# Side-chain replacements in a minibinder for a GntR family regulator

The target is a GntR family transcriptional regulator from Alphaproteobacteria.

Target sequence: MIDPDDSPKTGTHSGTQTDPVAGPQTGPQGNSAYRQMLSEIREGSLLPGDRLRETELAQRLGVSRTPVREAIRQLEADGLVAHVPRTGATVRRLDYPEVMELYEMRAVLEGTAARLAARAASDIELEELAALHDRLAATGDPKEAARLNRVFHATLLDAAKNRFLSKSMGSLQKAMMILGPTMLSDSARAEAADDEHRRVLDAMAARDGAAAEAAMRAHIEASQRLRIRTLRERERGTEDDE

Starting minibinder sequence: GFSPDSFDPDAPETPDDRDFVFNFALYLIGQIYEEDRAANPDGDPARQAAIEAQFARRLRALLGLKERFLS

Computed backbone of the complex, before any changes:
Amino acid sequence: MIDPDDSPKTGTHSGTQTDPVAGPQTGPQGNSAYRQMLSEIREGSLLPGDRLRETELAQRLGVSRTPVREAIRQLEADGLVAHVPRTGATVRRLDYPEVMELYEMRAVLEGTAARLAARAASDIELEELAALHDRLAATGDPKEAARLNRVFHATLLDAAKNRFLSKSMGSLQKAMMILGPTMLSDSARAEAADDEHRRVLDAMAARDGAAAEAAMRAHIEASQRLRIRTLRERERGTEDDE
Amino acid sequence: GFSPDSFDPDAPETPDDRDFVFNFALYLIGQIYEEDRAANPDGDPARQAAIEAQFARRLRALLGLKERFLS
Repeated sequence: MIDPDDSPKTGTHSGTQTDPVAGPQTGPQGNSAYRQMLSEIREGSLLPGDRLRETELAQRLGVSRTPVREAIRQLEADGLVAHVPRTGATVRRLDYPEVMELYEMRAVLEGTAARLAARAASDIELEELAALHDRLAATGDPKEAARLNRVFHATLLDAAKNRFLSKSMGSLQKAMMILGPTMLSDSARAEAADDEHRRVLDAMAARDGAAAEAAMRAHIEASQRLRIRTLRERERGTEDDE
Repeated sequence: GFSPDSFDPDAPETPDDRDFVFNFALYLIGQIYEEDRAANPDGDPARQAAIEAQFARRLRALLGLKERFLS
């Protein structure tokens, strides 16, 4: 579990429904292959549009093809993989209506998270969020900025202290992975996002749930506008990302 | 600062989980609509039209996502 084939270091997610073809002590291989492939999508090692070849993946991941096939089915059920005629299973690309739909729900859920967190976050959690924001604002590295942005939003969601909201955002977060990398490499957008995060934090420090919600919705809407512009440029054969 | 990992993003979702997520999001959309209406007690027509448009847009988005990610 330290090598790529046994990388997960958290407690084994036990397949108490043991996969009969998997070794029983490694847990279900479908879960392990699923987690590895999900991690690769999250990190950008598997990009939107990439073909998922069972034999190649099995060899690279060090497992048989059965758990890879099961992982592909689960990723398809998650909406992260689609079957393209004559190509087969591929990492999904979102189209314009899907991006619009995703951002509308993100605004509802993340806005609600900010409202609840404004009331429920401990002072320690607020200090942690402020520290994450300071690190995000200070980094010049777009990959680190993207990571810190993800951690900031995840920490805020946890501070809302609502497991239903966390579960709901988990589904959207997986879908967000197939939009491609964050837009924080654009310096104007990064500066605007810093200001937007600050407004959320200020409202949370004031314990003003309505203001925190409004600030978060505005932040998500600003992100949506840039993503839509980028998507339209891609439809004209421009770059995937900034 | 360090953010705790309180969610297991690697766990597979079940169909019951997706049904729950859809119903929870629908509940939130409804709650926001009711709150917005309560904040427009005089029924200003322009504000009410905006409230109705937002509700419709959110509901369409949730239904679209259901077909792709929540079903």

Every structure and binding outcome described here is computed, and none is measured.

1. Which is predicted to bind more tightly, the starting sequence or its P12L/F69A variant? Neither; they look about equivalent, so the start remains the parent sequence. Binder loop position 12 has no lasting contact as proline or leucine. In helix 2, Phe69 rests against target Leu94 and Ala175, which the much shorter alanine does not reach. The binder shifts, and its Arg68 loses a salt bridge to target Glu98 but also escapes the like charge of target Arg92. These changes may partly offset one another.

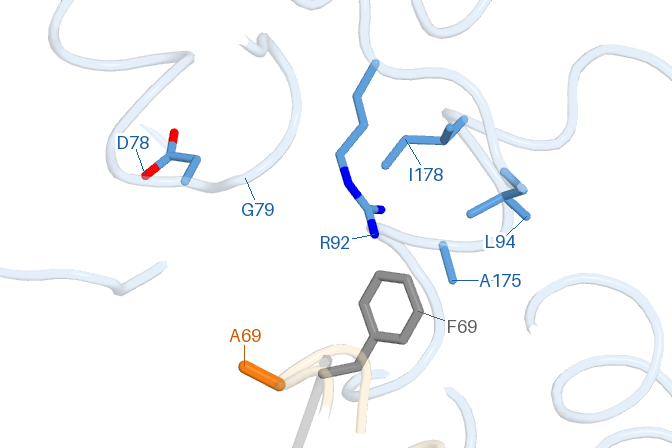
F69A near target Leu94 and Ala175, with the old side chain in gray, the new one in orange and target residues in blue. In every panel, a dashed line is a polar contact in that particular model; the text goes by what most predictions agree on, which may be fewer bonds.

2. What do R18K and L65F do to predicted affinity? They raise it greatly, and both enter the parent sequence. In binder helix 1, Lys18 hydrogen bonds to the backbone of target Ala77, where Arg18 has no regular partner. In helix 2, Leu65 touches target Glu101, Leu102 and Met105; Phe65 keeps the latter two and trades Glu101 for Leu172 and Ala175. The larger ring probably fills this nonpolar patch better, although the round cannot separate the two replacements. Elsewhere, binder Pro4 meets target Arg163, and binder Ile29 leaves target Met105.

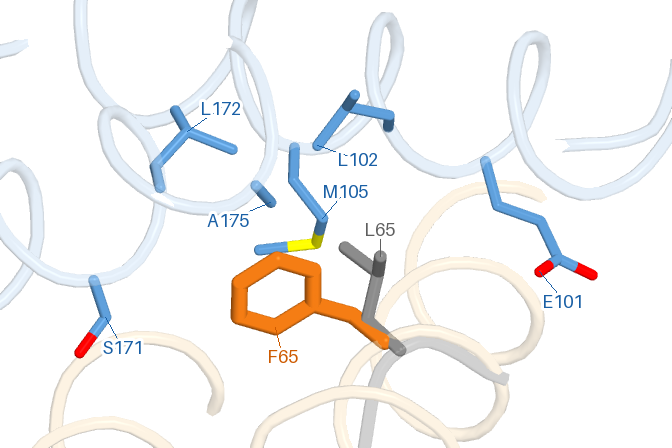
L65F among target Leu102, Met105, Leu172 and Ala175.

3. Is the V21A/L70H variant expected to be a poorer binder than the parent sequence? Yes, a poorer binder, and it is set aside. Val21 in binder helix 1 lies against target Ser168 and Ser171, whereas alanine reaches only Ser168. In the binder's tail, His70 turns leucine's glancing contact with target Ser171 into a hydrogen bond. A plausible reading is that this bond, which must compete with water, does not repay the lost packing.

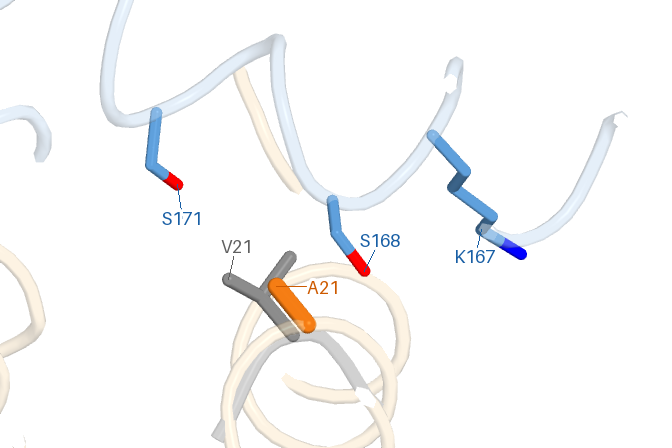
V21A beside target Lys167, Ser168 and Ser171.

4. Compare the F2I/F65R variant with the parent sequence: which is modelled to bind more tightly? The parent, by far, so it stays. In the parent, loop residue Phe2 lies along target Lys167, and Phe65 occupies the patch around target Met105 and Leu172. The variant cannot be placed reliably on the target, so its contacts are unknown. Putting a charged arginine among nonpolar side chains is a likely cost, though F2I may contribute.

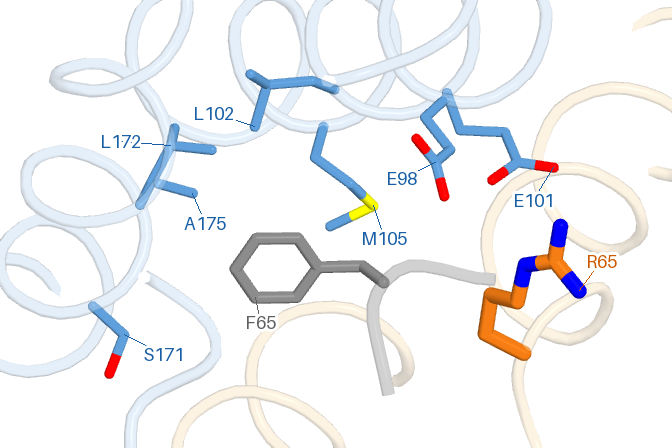
F65R, laid onto the parent's pose, with target Leu102, Met105, Leu172 and Ala175.

5. How do K18T and G64K affect computed affinity? They reduce it sharply, and neither is kept. The short Thr18 loses the binder's hydrogen bond to the backbone of target Ala77. In helix 2, Lys64 lies against target Glu101, which glycine only grazes, but forms no salt bridge. Binder Pro4 and Asp10 also lose hold of target Arg163 and Arg35, respectively. These losses may together outweigh the new contact, but neither replacement can be blamed alone.

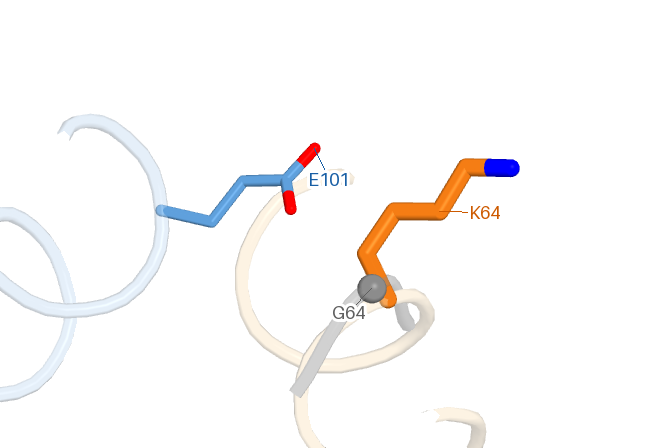
G64K next to target Glu101.

6. Does the F24S/A61N variant bind less well than the parent sequence in the prediction? Yes, far less well, so the parent stands. Phe24 in binder helix 1 nestles against target Phe164 and Leu165, while Ala61 in helix 2 sits against target Glu101 and Glu104. No trustworthy arrangement emerges for the variant. A small, polar serine would be a poor substitute for a ring on that hydrophobic surface, but the part played by Asn61 is unresolved.

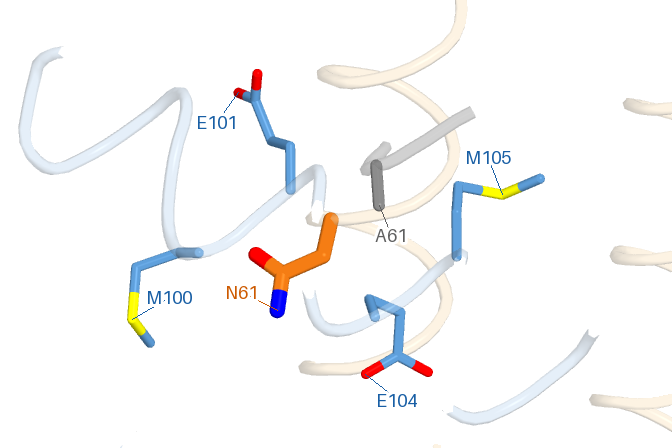
A61N with target Met100, Glu101, Glu104 and Met105.

7. Which has the higher predicted affinity, the F24M/R57Y variant or the parent sequence? The parent does, by a wide margin, and it is retained. Binder Met24 still touches target Phe164 but gives up Leu165. In helix 2, Arg57 lies against target Glu104, whereas Tyr57 meets target Val108 and Arg217. The binder moves, rearranging the contacts of its Leu28 and Ile32. With round 6, this suggests that the Phe24 ring helps seat helix 1, although each round includes a second replacement.

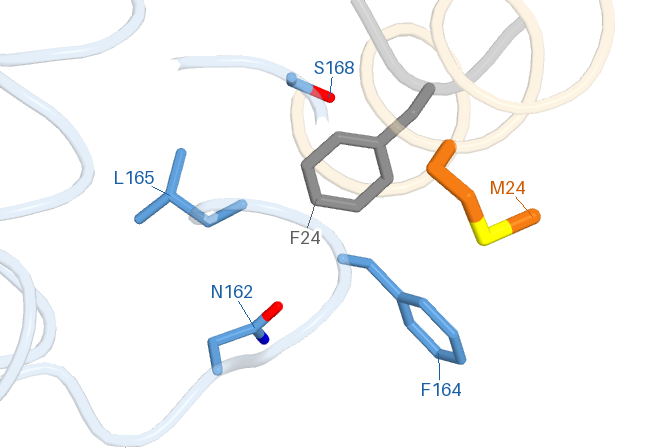
F24M beside target Phe164, Leu165 and Ser168.

8. What happens to modelled affinity with A25I and A61H? It rises, and both join the parent sequence. In binder helix 1, Ala25 scarcely reaches target Met105, while isoleucine settles against both Met105 and Leu109. His61 keeps alanine's contacts with target Glu101 and Glu104, adds Met100 and hydrogen bonds to Glu104. Either could account for the gain: isoleucine brings nonpolar bulk to a nonpolar spot, and histidine offers a hydrogen bond donor to an acidic one.

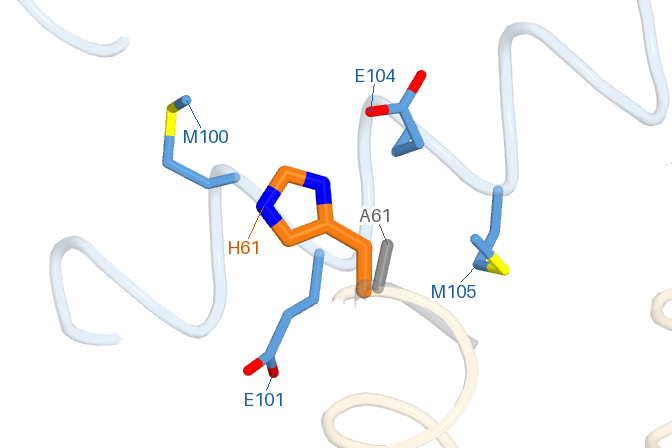
A61H with target Met100, Glu101, Glu104 and Met105.

9. Is the K18Y/F65R variant predicted to be a weaker binder than the parent sequence? Yes, much weaker, and it is dropped. The replacements remove the lysine that bonds to target Ala77 and the ring that rests on target Met105 and Leu172. The variant has no dependable placement from which to read new contacts. Arg65 has now fared badly alongside two different replacements, which strengthens the inference that this patch disfavors a charge.

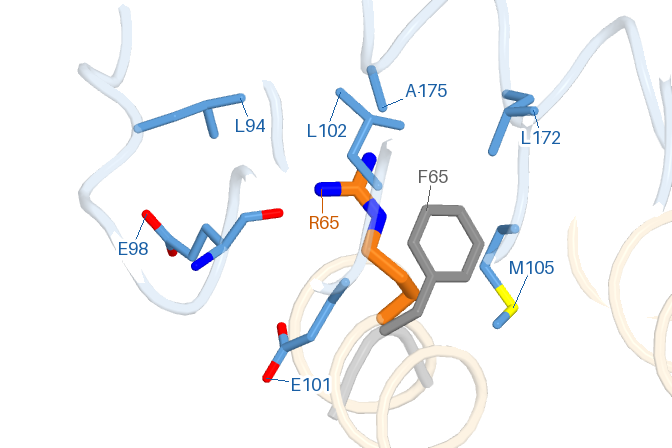
F65R, superimposed on the parent's pose, near target Glu101, Met105 and Leu172.

10. Set the P4I/E13A variant beside the parent sequence: which is expected to hold the target more tightly? Neither stands out, so the parent is unchanged. Both positions lie in the binder's opening loop. Ile4 keeps proline's contacts with target Arg163 and Phe164 and adds Lys167. Ala13 loses glutamate's hydrogen bond to target Ser171, but also removes a negative charge near target Asp78, and its backbone hydrogen bond moves from target Gln74 to Asp78. Gains and losses appear to balance.

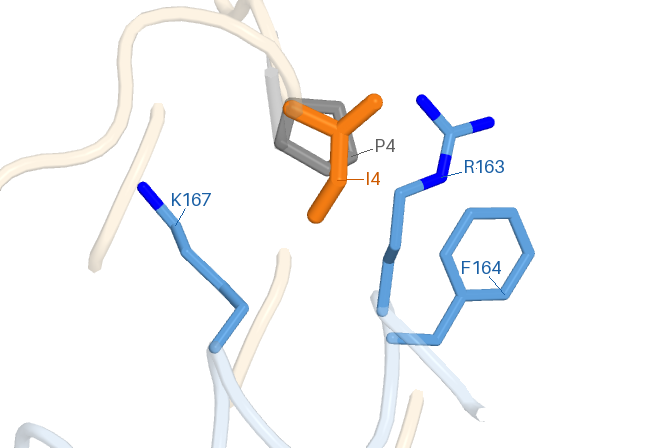
P4I beside target Arg163, Phe164 and Lys167.

11. What do F2E and R68Y do to computed affinity? They leave it about where it is, and neither is carried forward. Binder Glu2 loses phenylalanine's contact with target Lys167. Near the end of helix 2, Arg68 touches target Glu98, forms a salt bridge with Glu101 and makes a backbone hydrogen bond with Arg92; tyrosine simply lies against Arg92 and Glu98. Binder Asp10 also gains a contact with target Leu38. The lost interactions seem either modest or replaceable.

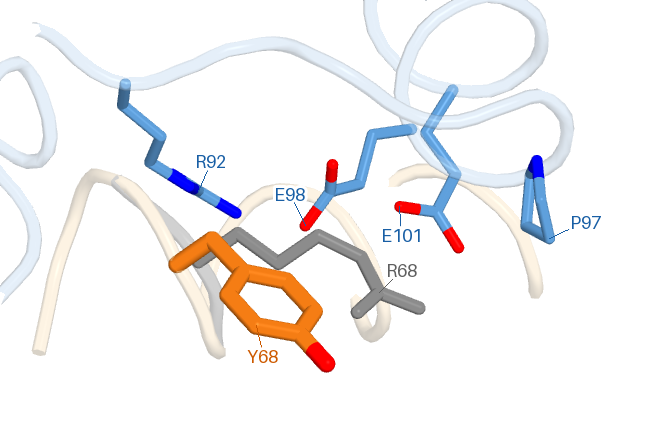
R68Y among target Arg92, Glu98 and Glu101.

12. Is the R57M/F65I variant modelled as a poorer binder than the parent sequence? Yes, so the parent continues. Binder Met57 stays against target Glu104 but cannot form arginine's salt bridge. Ile65 touches target Glu101, Leu102 and Met105, as the original leucine does, and misses Leu172, which phenylalanine reaches. Binder His61 also loses its contact with target Met100 and its hydrogen bond to Glu104. Both the shorter reach and the missing charge may matter.

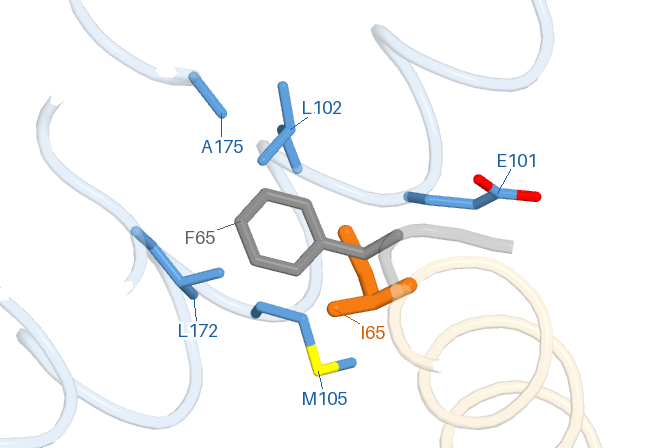
F65I near target Glu101, Leu102, Met105 and Leu172.

13. Between the R57K/F69Q variant and the parent sequence, which is predicted to bind more tightly? They look about equal, and the parent is kept. Binder Lys57 preserves the salt bridge to target Glu104. Phe69 lies against target Gly79, Leu94 and Ala175, whereas glutamine only brushes Glu98 and Ala175. The binder shifts, and its Phe2 finds target Leu157 and Gln173. As in round 1, the ring at position 69 seems dispensable, perhaps because the binder can resettle.

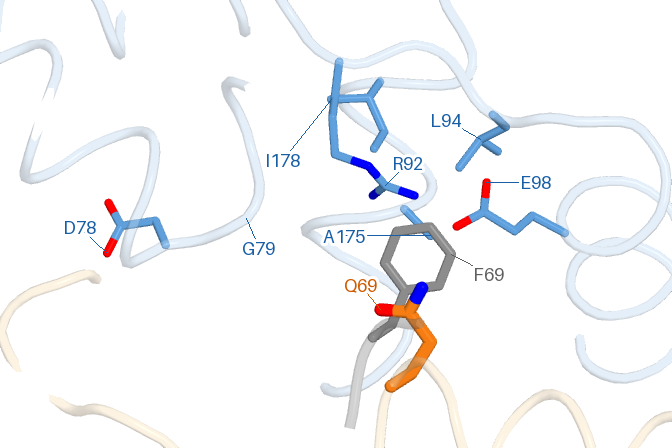
F69Q with target Gly79, Leu94, Glu98 and Ala175.

14. How does expected affinity respond to P12D and I32R? It hardly moves, so neither is adopted. In the parent, Pro12 now touches target Tyr34 and Gln74, and aspartate loses both. In binder helix 1, Arg32 exchanges isoleucine's contact with target Val108 for a salt bridge to Glu213, but also comes close to target Arg115. Repulsion there may cancel the attraction, though the binder also shifts and several loop contacts change.

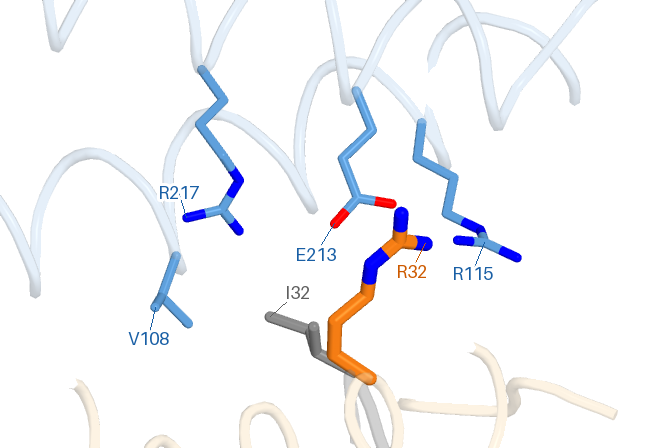
I32R among target Val108, Arg115, Glu213 and Arg217.

15. Is the D5E/L62F variant a weaker predicted binder than the parent sequence? Yes, and it is not kept. Binder loop residue Asp5 forms a salt bridge with target Arg163, which glutamate fails to maintain despite its identical charge. In helix 2, Phe62 touches target Met105 just as leucine does, so the contacts reveal no effect of the added bulk. Binder Pro4 also leaves target Phe164, and binder Glu13 loses its hydrogen bond to target Ser171, so a loosened loop may be responsible.

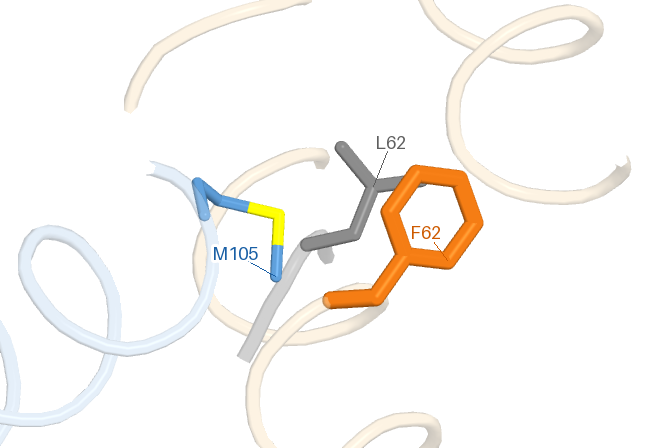
L62F next to target Met105.

The best design overall is the round 8 variant, which carries R18K, A25I, A61H and L65F. It is predicted to bind far better than the start, and its interface is modelled with confidence.

Final sequence: GFSPDSFDPDAPETPDDKDFVFNFILYLIGQIYEEDRAANPDGDPARQAAIEAQFARRLRHLLGFKERFLS

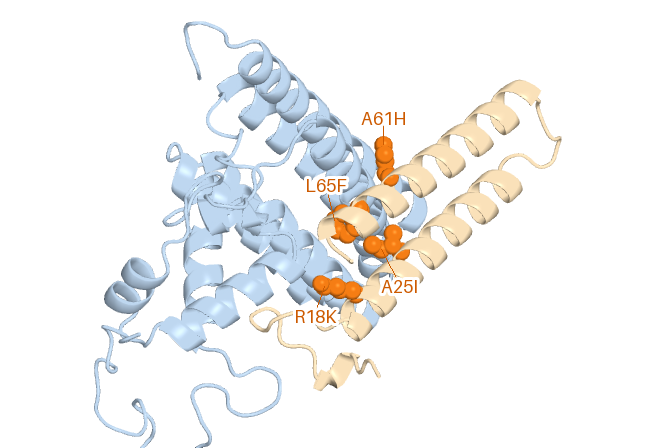
The whole final complex, with the target in pale blue, the binder in pale orange and the side chains from R18K, A25I, A61H and L65F as orange spheres.

For this target, the predictions favor a well-filled hydrophobic center, though paired replacements make each assignment an inference. Binder position 65 suits an aromatic ring that reaches target Met105 and Leu172, and position 24 suits one that spans target Phe164 and Leu165. Branched nonpolar side chains are favored over alanine at position 25, against target Met105 and Leu109, and at position 21, against target Ser168 and Ser171.

Around that center, the favored designs carry well-matched polar groups: Lys18 for the backbone of target Ala77, His61 and a positive side chain at position 57 for target Glu104, and possibly Asp5 for target Arg163. Binder positions 4, 12, 13, 32, 68 and 69 tolerate the replacements tried. The predictions argue against a charge or a smaller side chain at position 65, against giving up the ring at position 24, and against counting on a new salt bridge when a like charge sits beside it.